The target was a winged helix DNA-binding domain-containing protein from Actinomycetes, possibly a single domain of it.

Target sequence: MHQPVRFSIAAALSKTETMDFKDLRNTIQVSDSVLSKQLSHLEKAGYVTIKKGFVGKFPRTSVSLSADGQQAWEHHIATLRLIAGG

Starting minibinder sequence: MSEESKRRFRRRARRKIRRFMLEHPEGKAALLWKHSERLLALLAKKGKSKAEEDEVARLKIQVSADLDLMDEMAAAQ

The two are predicted to dock like this:
Amino acid sequence: MHQPVRFSIAAALSKTETMDFKDLRNTIQVSDSVLSKQLSHLEKAGYVTIKKGFVGKFPRTSVSLSADGQQAWEHHIATLRLIAGG
Amino acid sequence: MSEESKRRFRRRARRKIRRFMLEHPEGKAALLWKHSERLLALLAKKGKSKAEEDEVARLKIQVSADLDLMDEMAAAQ
Repeated sequence: MHQPVRFSIAAALSKTETMDFKDLRNTIQVSDSVLSKQLSHLEKAGYVTIKKGFVGKFPRTSVSLSADGQQAWEHHIATLRLIAGG
Repeated sequence: MSEESKRRFRRRARRKIRRFMLEHPEGKAALLWKHSERLLALLAKKGKSKAEEDEVARLKIQVSADLDLMDEMAAAQ
């Protein structure tokens, strides 16, 4: 179904309104290139919102689940709960 | 497997998963993903063997424990 990286991204973002790229990378323990590629896939699918800006002089990229992404995640978790009987 | 054995397995599995997730916070989603993907693959399979049906029962317990731990950690936030 989903790659484990995409699943981990959704799980991390479901608990936090916004995470910057560095924090998300460190949380799920992947390289910059792997994370960037997976976030691009999720953005194109409409499941994440990527906001690019600056903190002082330094670029900062922030990530959050879109409304559709949050709903899809919650639906998936509820489905697993029903399947597991719990 | 007897009902008593299933309950004992469930309690032991929940304790192991809780210990691992508390010691490895980065691994929480990976465990849920691993267990749930295997469970879903087996449930989609036709003509499961008895061993595979037993694995389904075990995985349901593991996924339920994974989900319970995620809820507990979210509530502690």

Every structure and every effect on binding described here was predicted by computation, and none was measured.

## Candidate 1: positions 36 and 67

With alanine in place of Ser36 and isoleucine in place of Leu67, the binder had a lower predicted affinity than the starting design, which remained the reference, the best design so far. Ser36, on binder helix 2, had rested against target Leu80. Leu67, on helix 3, had packed against target Ile77, Leu80 and Arg81, with a backbone hydrogen bond to that arginine. The candidate could not be placed reliably on the target. Isoleucine branches closer to the backbone than leucine and may have fitted less well.

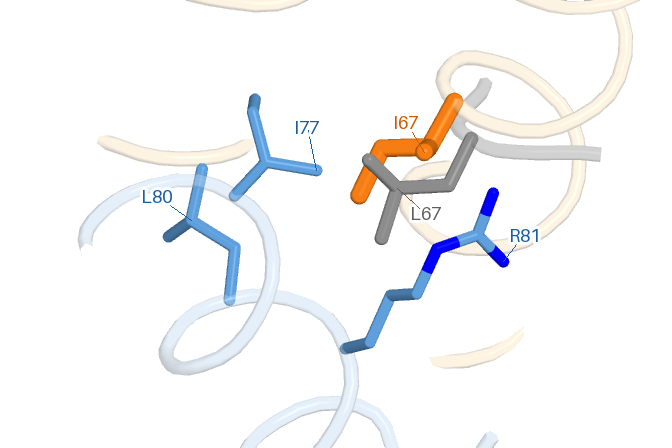
Isoleucine in place of Leu67 beside target Ile77, Leu80 and Arg81, with the old side chain gray, the new one orange and the target's residues blue. In every panel, a dashed line is a polar contact in that particular model; the description keeps to bonds found in a majority of the models.

## Candidate 2: positions 11 and 33

Alanine in place of Arg11 and isoleucine in place of Trp33 were predicted to destabilize the complex. Arg11, on binder helix 1, had made no lasting target contact, whereas Trp33 had covered target Pro4 and Phe7. No dependable binding arrangement emerged. Flat aromatic rings pack well against proline and phenylalanine, so removing the ring was the likelier cause.

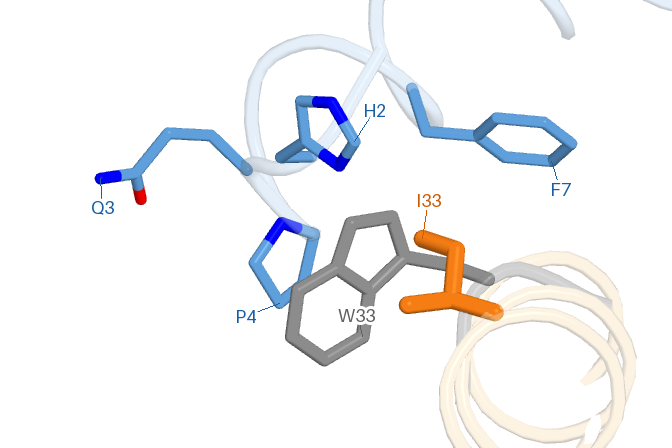
Isoleucine in place of Trp33, near target His2, Gln3, Pro4 and Phe7.

## Candidate 3: positions 43 and 67

Phenylalanine in place of Leu43, together with valine in place of Leu67, lowered predicted affinity. Leu43 had only grazed target Ile83, while Leu67 had reached target Ile77, Leu80 and Arg81. Valine may have been too short to span that patch, but the binder's position became uncertain, and the bulkier phenylalanine could also have contributed.

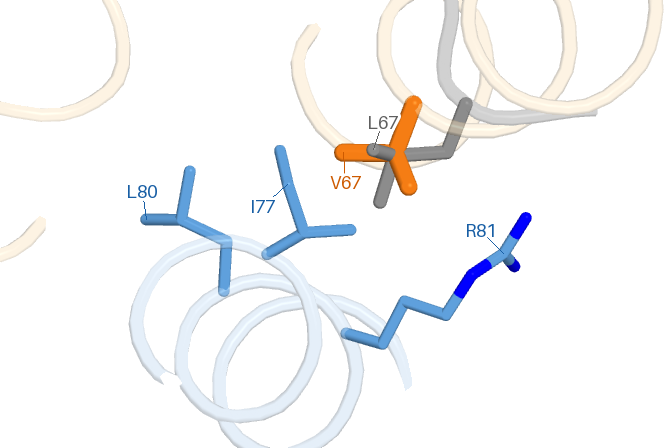
Valine in place of Leu67, facing target Ile77, Leu80 and Arg81.

## Candidate 4: positions 26 and 63

This candidate carried aspartate in place of Glu26 and isoleucine in place of Val63, and its predicted affinity was lower. Glu26 had lain against target Gln29, and Val63 against target Ala84. Each edit preserved the chemical class while removing or adding one carbon, yet the binder no longer docked convincingly. The old contacts did not explain why.

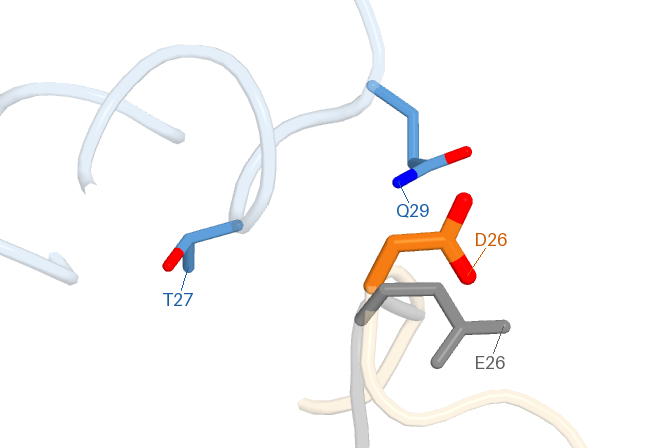
Aspartate in place of Glu26 near target Thr27 and Gln29, with the candidate overlaid on the reference's pose.

## Candidate 5: positions 32, 40, 63 and 70

Glutamine in place of Leu32, lysine in place of Leu40, isoleucine in place of Val63 and phenylalanine in place of Met70 were together predicted to destabilize the complex. Leu32 had packed against target Phe7, and Val63 against target Ala84. Leu40 had brushed target Leu80 and Ile83, and Met70 target Lys15 and Trp73. The new arrangement was too uncertain to interpret, though polar groups facing hydrophobic residues may have been costly.

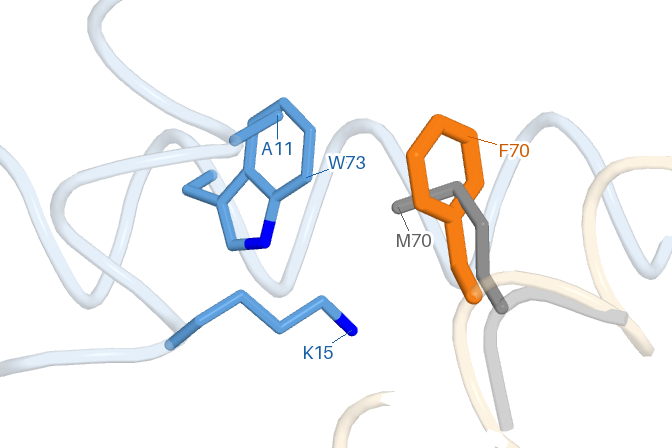
Phenylalanine in place of Met70, near target Ala11, Lys15 and Trp73.

## Candidate 6: positions 28 and 33

Alanine in place of Lys28 and tyrosine in place of Trp33 were predicted to stabilize the complex, and this candidate became the reference. Binder position 28 had no persistent target contact before or after. Tyr33 preserved the packing against target Pro4 and Phe7 and also reached target Gln3. A ring bearing a hydroxyl plausibly suited this partly polar surface, but the gain could not be assigned to either edit alone.

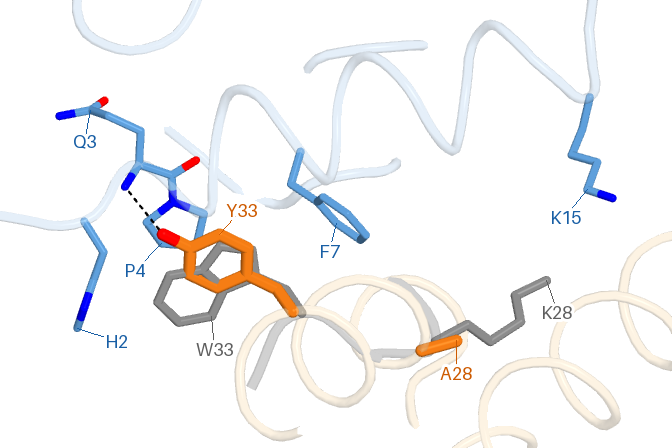
Tyrosine in place of Trp33 and alanine in place of Lys28, with target His2, Gln3, Pro4, Phe7 and Lys15.

## Candidate 7: positions 5, 26, 30 and 65

With alanine in place of Ser5, histidine in place of Glu26, glutamate in place of Ala30 and valine in place of Ala65, predicted affinity was much higher. All four edits passed into the new reference. His26 leaned on target Thr27, whereas the glutamate had met target Gln29. Binder position 30 still only skimmed target Ser8, and positions 5 and 65 remained without regular contacts. The shift at position 26 may have helped, but the contacts hardly accounted for so large a gain.

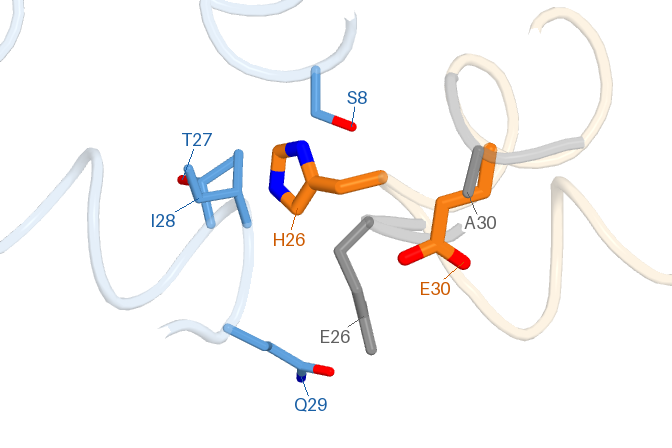
Histidine in place of Glu26 and glutamate in place of Ala30, with target Ser8, Thr27, Ile28 and Gln29.

## Candidate 8: positions 29 and 37

Serine in place of Ala29 and aspartate in place of Glu37 left predicted affinity about the same, so the reference was kept. Serine sat against target Phe7 as alanine had, and neither acidic residue at binder position 37 engaged the target consistently. Being only a hydroxyl larger than alanine, serine apparently fitted the same space.

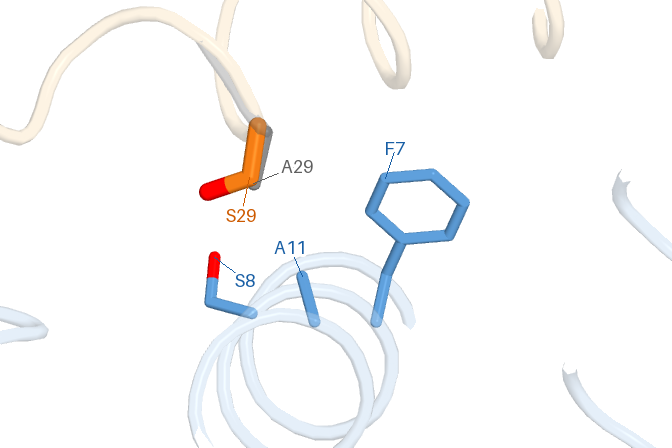
Serine in place of Ala29, beside target Phe7, Ser8 and Ala11.

## Candidate 9: positions 60 and 67

Serine in place of Lys60 and lysine in place of Leu67 were predicted to destabilize the complex greatly. Lys60 had packed against target Ala84, and Leu67 against target Ile77, Leu80 and Arg81. No trustworthy placement remained. Burying a charge means giving up favorable interactions with water, so lysine probably suited this patch poorly, and target Arg81 may also have repelled it.

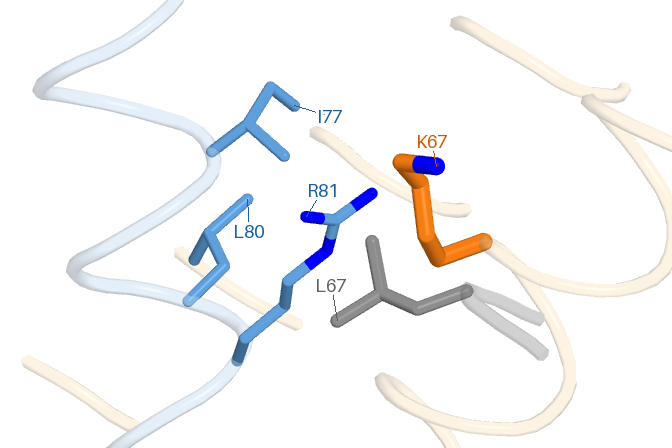
Lysine in place of Leu67, among target Ile77, Leu80 and Arg81.

## Candidate 10: positions 27 and 34

Lysine in place of Gly27, paired with asparagine in place of Lys34, raised predicted affinity, and both edits entered the reference. Neither position held a lasting target contact before or after. Nearby, however, binder His26 moved from target Thr27 to Ile28 and Gln29, and binder Ala29 gained packing against target Ser8. Glycine is flexible and a poor helix former, so replacing it may have steadied helix 2, although that edit was not tested alone.

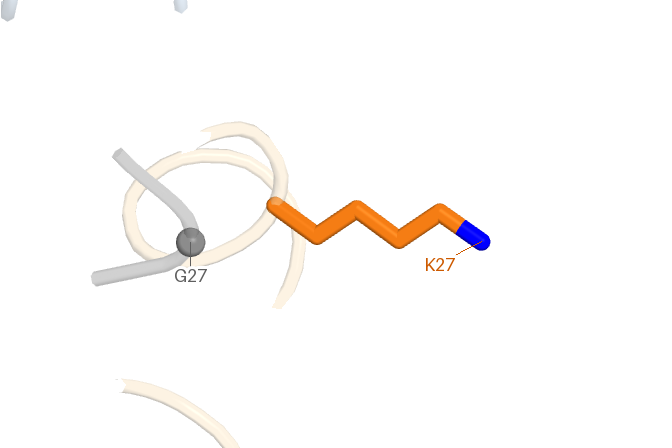
Lysine in place of Gly27, with no target residue close enough to be drawn.

## Candidate 11: positions 40 and 68

With valine in place of Leu40 and proline in place of Asp68, predicted affinity was far lower. Val40 kept a faint contact with target Ile83 but not Leu80. The salt bridge from Asp68 to target Arg81 disappeared, as did binder Leu67's backbone hydrogen bond to that arginine. Binder His26 also left target Ile28, while binder Asp71 gained a salt bridge to target Lys15. Proline lacks both the charge and a backbone NH, so it may have distorted helix 3 besides removing an ion pair.

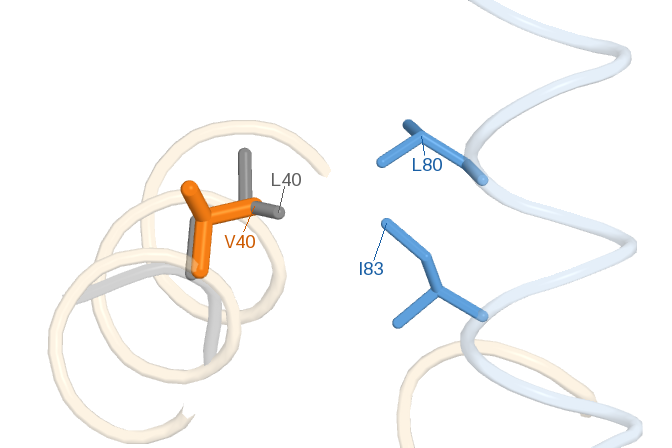
Valine in place of Leu40, near target Leu80 and Ile83.

## Candidate 12: positions 32 and 71

Serine in place of Leu32 and glutamine in place of Asp71 were predicted to destabilize the complex strongly. Ser32 still met target Phe7, though serine offers much less nonpolar surface. Neutral Gln71 formed a hydrogen bond to target Arg81 where there had been a salt bridge. Binder Leu67 lost its backbone hydrogen bond to that arginine, and binder Ala74 its packing against target Lys15. Either reduced burial or weaker charge pairing could have been responsible.

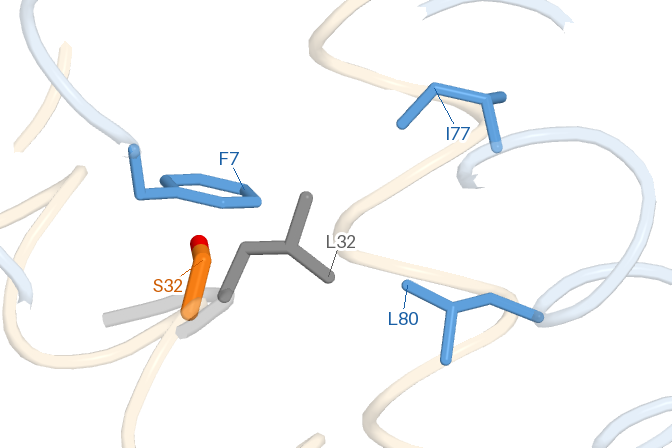
Serine in place of Leu32, with target Phe7, Ile77 and Leu80.

## Candidate 13: positions 30 and 71

Methionine in place of Glu30 and glutamate in place of Asp71 gave a lower predicted affinity. Met30 lightly touched target Pro4 as well as Ser8, and Glu71 preserved the salt bridge to target Arg81. However, binder Leu67's backbone hydrogen bond to that arginine was lost, along with binder His26's contact with target Ile28. The longer acid may have held the arginine in a less suitable position, suggesting that reach mattered as well as charge.

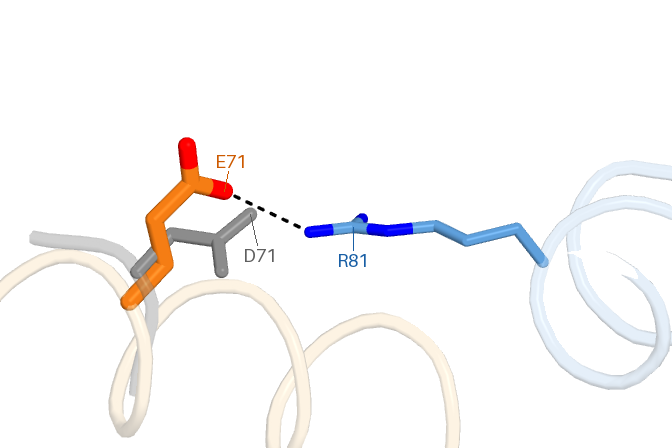
Glutamate in place of Asp71, beside target Arg81.

## Candidate 14: positions 60 and 67

This candidate had tyrosine in place of Lys60 and glutamate in place of Leu67, and its predicted affinity was much lower. The old residues had covered target Ala84 and the patch of Ile77, Leu80 and Arg81, but the new ones could not be located with confidence. Both charges had now fared badly at binder position 67, consistent with a need for nonpolar packing, although position 60 had changed each time too.

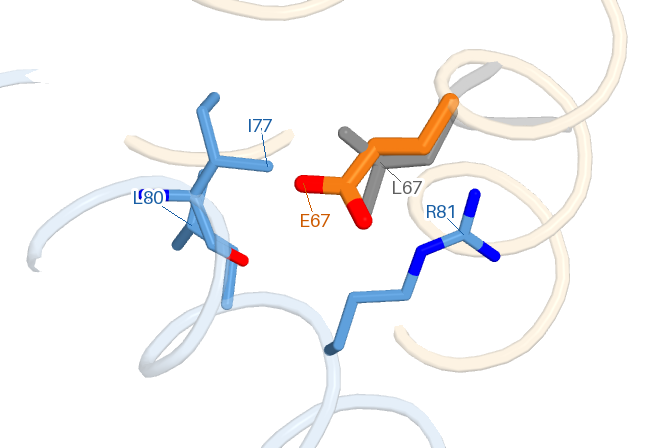
Glutamate in place of Leu67 near target Ile77, Leu80 and Arg81, with the candidate overlaid on the reference's pose.

## Candidate 15: positions 30, 37, 63 and 67

Serine in place of Glu30, leucine in place of Glu37, methionine in place of Val63 and valine in place of Leu67 were predicted to destabilize the complex severely. The glutamates had made little or no target contact, whereas Val63 and Leu67 had lain along the target helix from Ile77 to Ala84. No reliable docking was found. Lengthening one side chain while shortening its neighbor a turn away may have spoiled the fit between the helices.

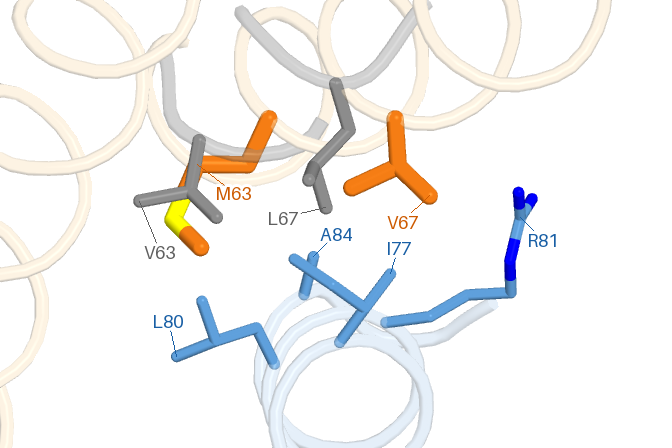
Valine in place of Leu67 and methionine in place of Val63, with target Ile77, Leu80, Arg81 and Ala84.

## Candidate 16: positions 33 and 37

Histidine in place of Tyr33 and isoleucine in place of Glu37 lowered predicted affinity sharply. His33 stayed against target Pro4 and Phe7 but no longer reached Gln3, and binder His26 lost target Ile28. Binder position 37 still had no regular partner. The smaller, more polar ring perhaps covered the hydrophobic surface less well, though an indirect effect of the isoleucine remained possible.

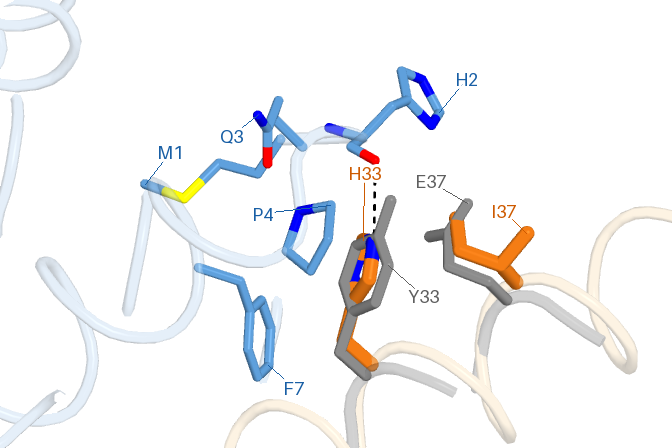
Histidine in place of Tyr33 and isoleucine in place of Glu37, with target residues including Gln3, Pro4 and Phe7.

## Candidate 17: positions 29 and 64

With glycine in place of Ala29 and threonine in place of Ser64, predicted affinity was far lower. Alanine had nestled against target Phe7 and Ser8, while glycine only grazed these and Ala11. The faint contacts of binder position 64 shifted from target Arg81 and Ala84 to Ala84 and Gly85. Removing alanine's methyl group may have left a gap and loosened the helix.

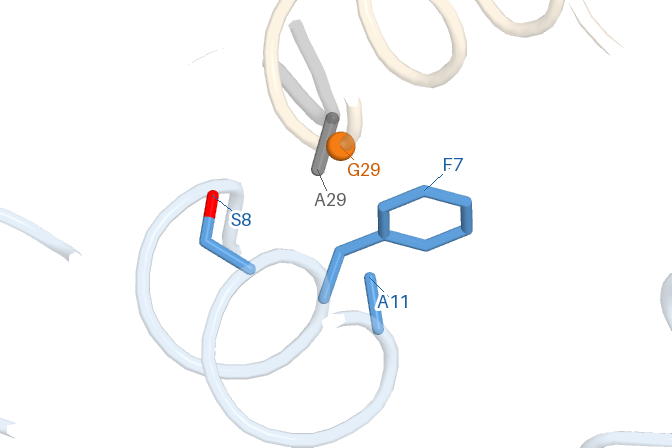
Glycine in place of Ala29, beside target Phe7, Ser8 and Ala11.

## Candidate 18: positions 29 and 63

Leucine in place of Ala29 and isoleucine in place of Val63 were predicted to destabilize the complex greatly. Leu29 retained target Phe7 but exchanged Ser8 for Ala11, and Ile63 stayed on target Ala84. Binder His26 gained a hydrogen bond to the backbone of target Ile28, and binder Glu30 packed against target Pro4, while binder Ala74 lost target Lys15. The added bulk may have tilted the binder, creating contacts at the expense of overall fit.

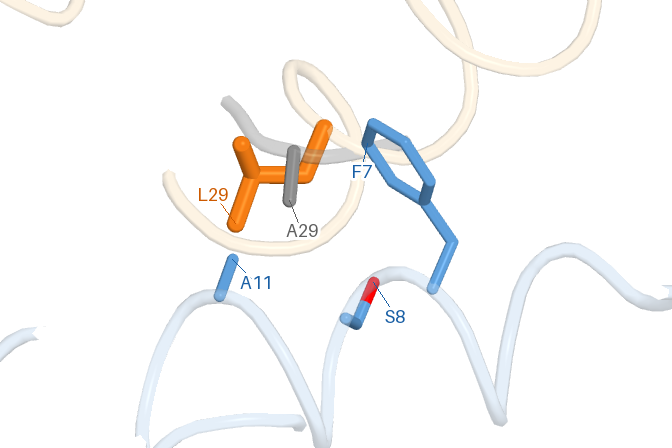
Leucine in place of Ala29, facing target Phe7, Ser8 and Ala11.

## Candidate 19: positions 33 and 39

Tryptophan in place of Tyr33 and asparagine in place of Leu39 gave a much lower predicted affinity. Tryptophan met target Gln3, Pro4 and Phe7, just as tyrosine had. Asn39 only brushed target Ile83, where leucine had packed, and binder Leu40 took up that contact. Binder Leu67 lost its backbone hydrogen bond to target Arg81. Poorer hydrophobic packing at position 39 was a plausible cause, but the return to tryptophan could also have contributed.

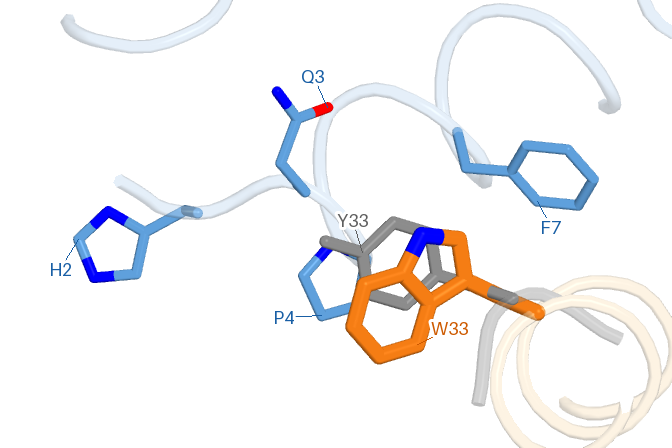
Tryptophan in place of Tyr33, near target His2, Gln3, Pro4 and Phe7.

## The resulting design

Candidate 10 was the best overall, with a predicted affinity far higher than the starting design's. It carried Ala28 and Tyr33 from candidate 6; Ala5, His26, Glu30 and Val65 from candidate 7; and its own Lys27 and Asn34.

Final sequence: MSEEAKRRFRRRARRKIRRFMLEHPHKAAELLYNHSERLLALLAKKGKSKAEEDEVARLKIQVSVDLDLMDEMAAAQ

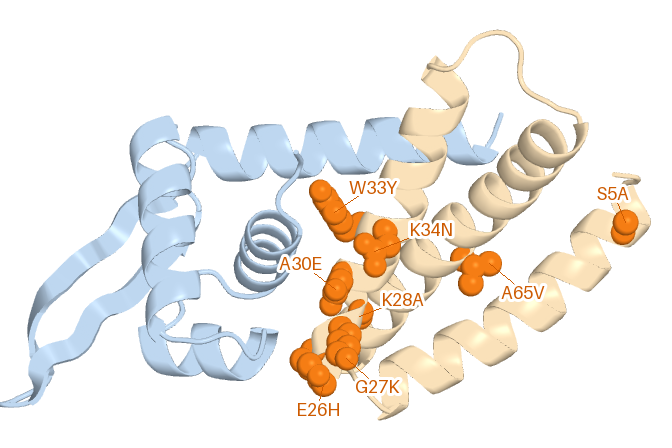
The whole final complex, with the target pale blue, the binder pale orange and side chains that differ from the start as orange spheres.

## What the predictions favored

Because edits always came in groups, preferences at single positions remained inferences. On binder helix 2, the predictions favored surrounding target Phe7 with a small residue at 29 (alanine, with serine tolerated), leucine at 32 and a large aromatic ring at 33, tyrosine in the best design. Binder His26 met target Ile28 and Gln29, Ser36 met target Leu80, and hydrophobic Leu39 covered target Ile83.

On helix 3, they favored leucine at 67 against target Ile77, Leu80 and Arg81, with aspartates at 68 and 71 pairing with that arginine. Binder Lys60 and Val63 rested on target Ala84, and Ala74 on target Lys15.

The predictions disfavored designs with charged or beta-branched residues at binder position 67, glycine or leucine at 29, isoleucine or histidine at 33, polar residues at 32 or 39, extra bulk at 63, proline at 68, or a longer or neutral side chain at 71.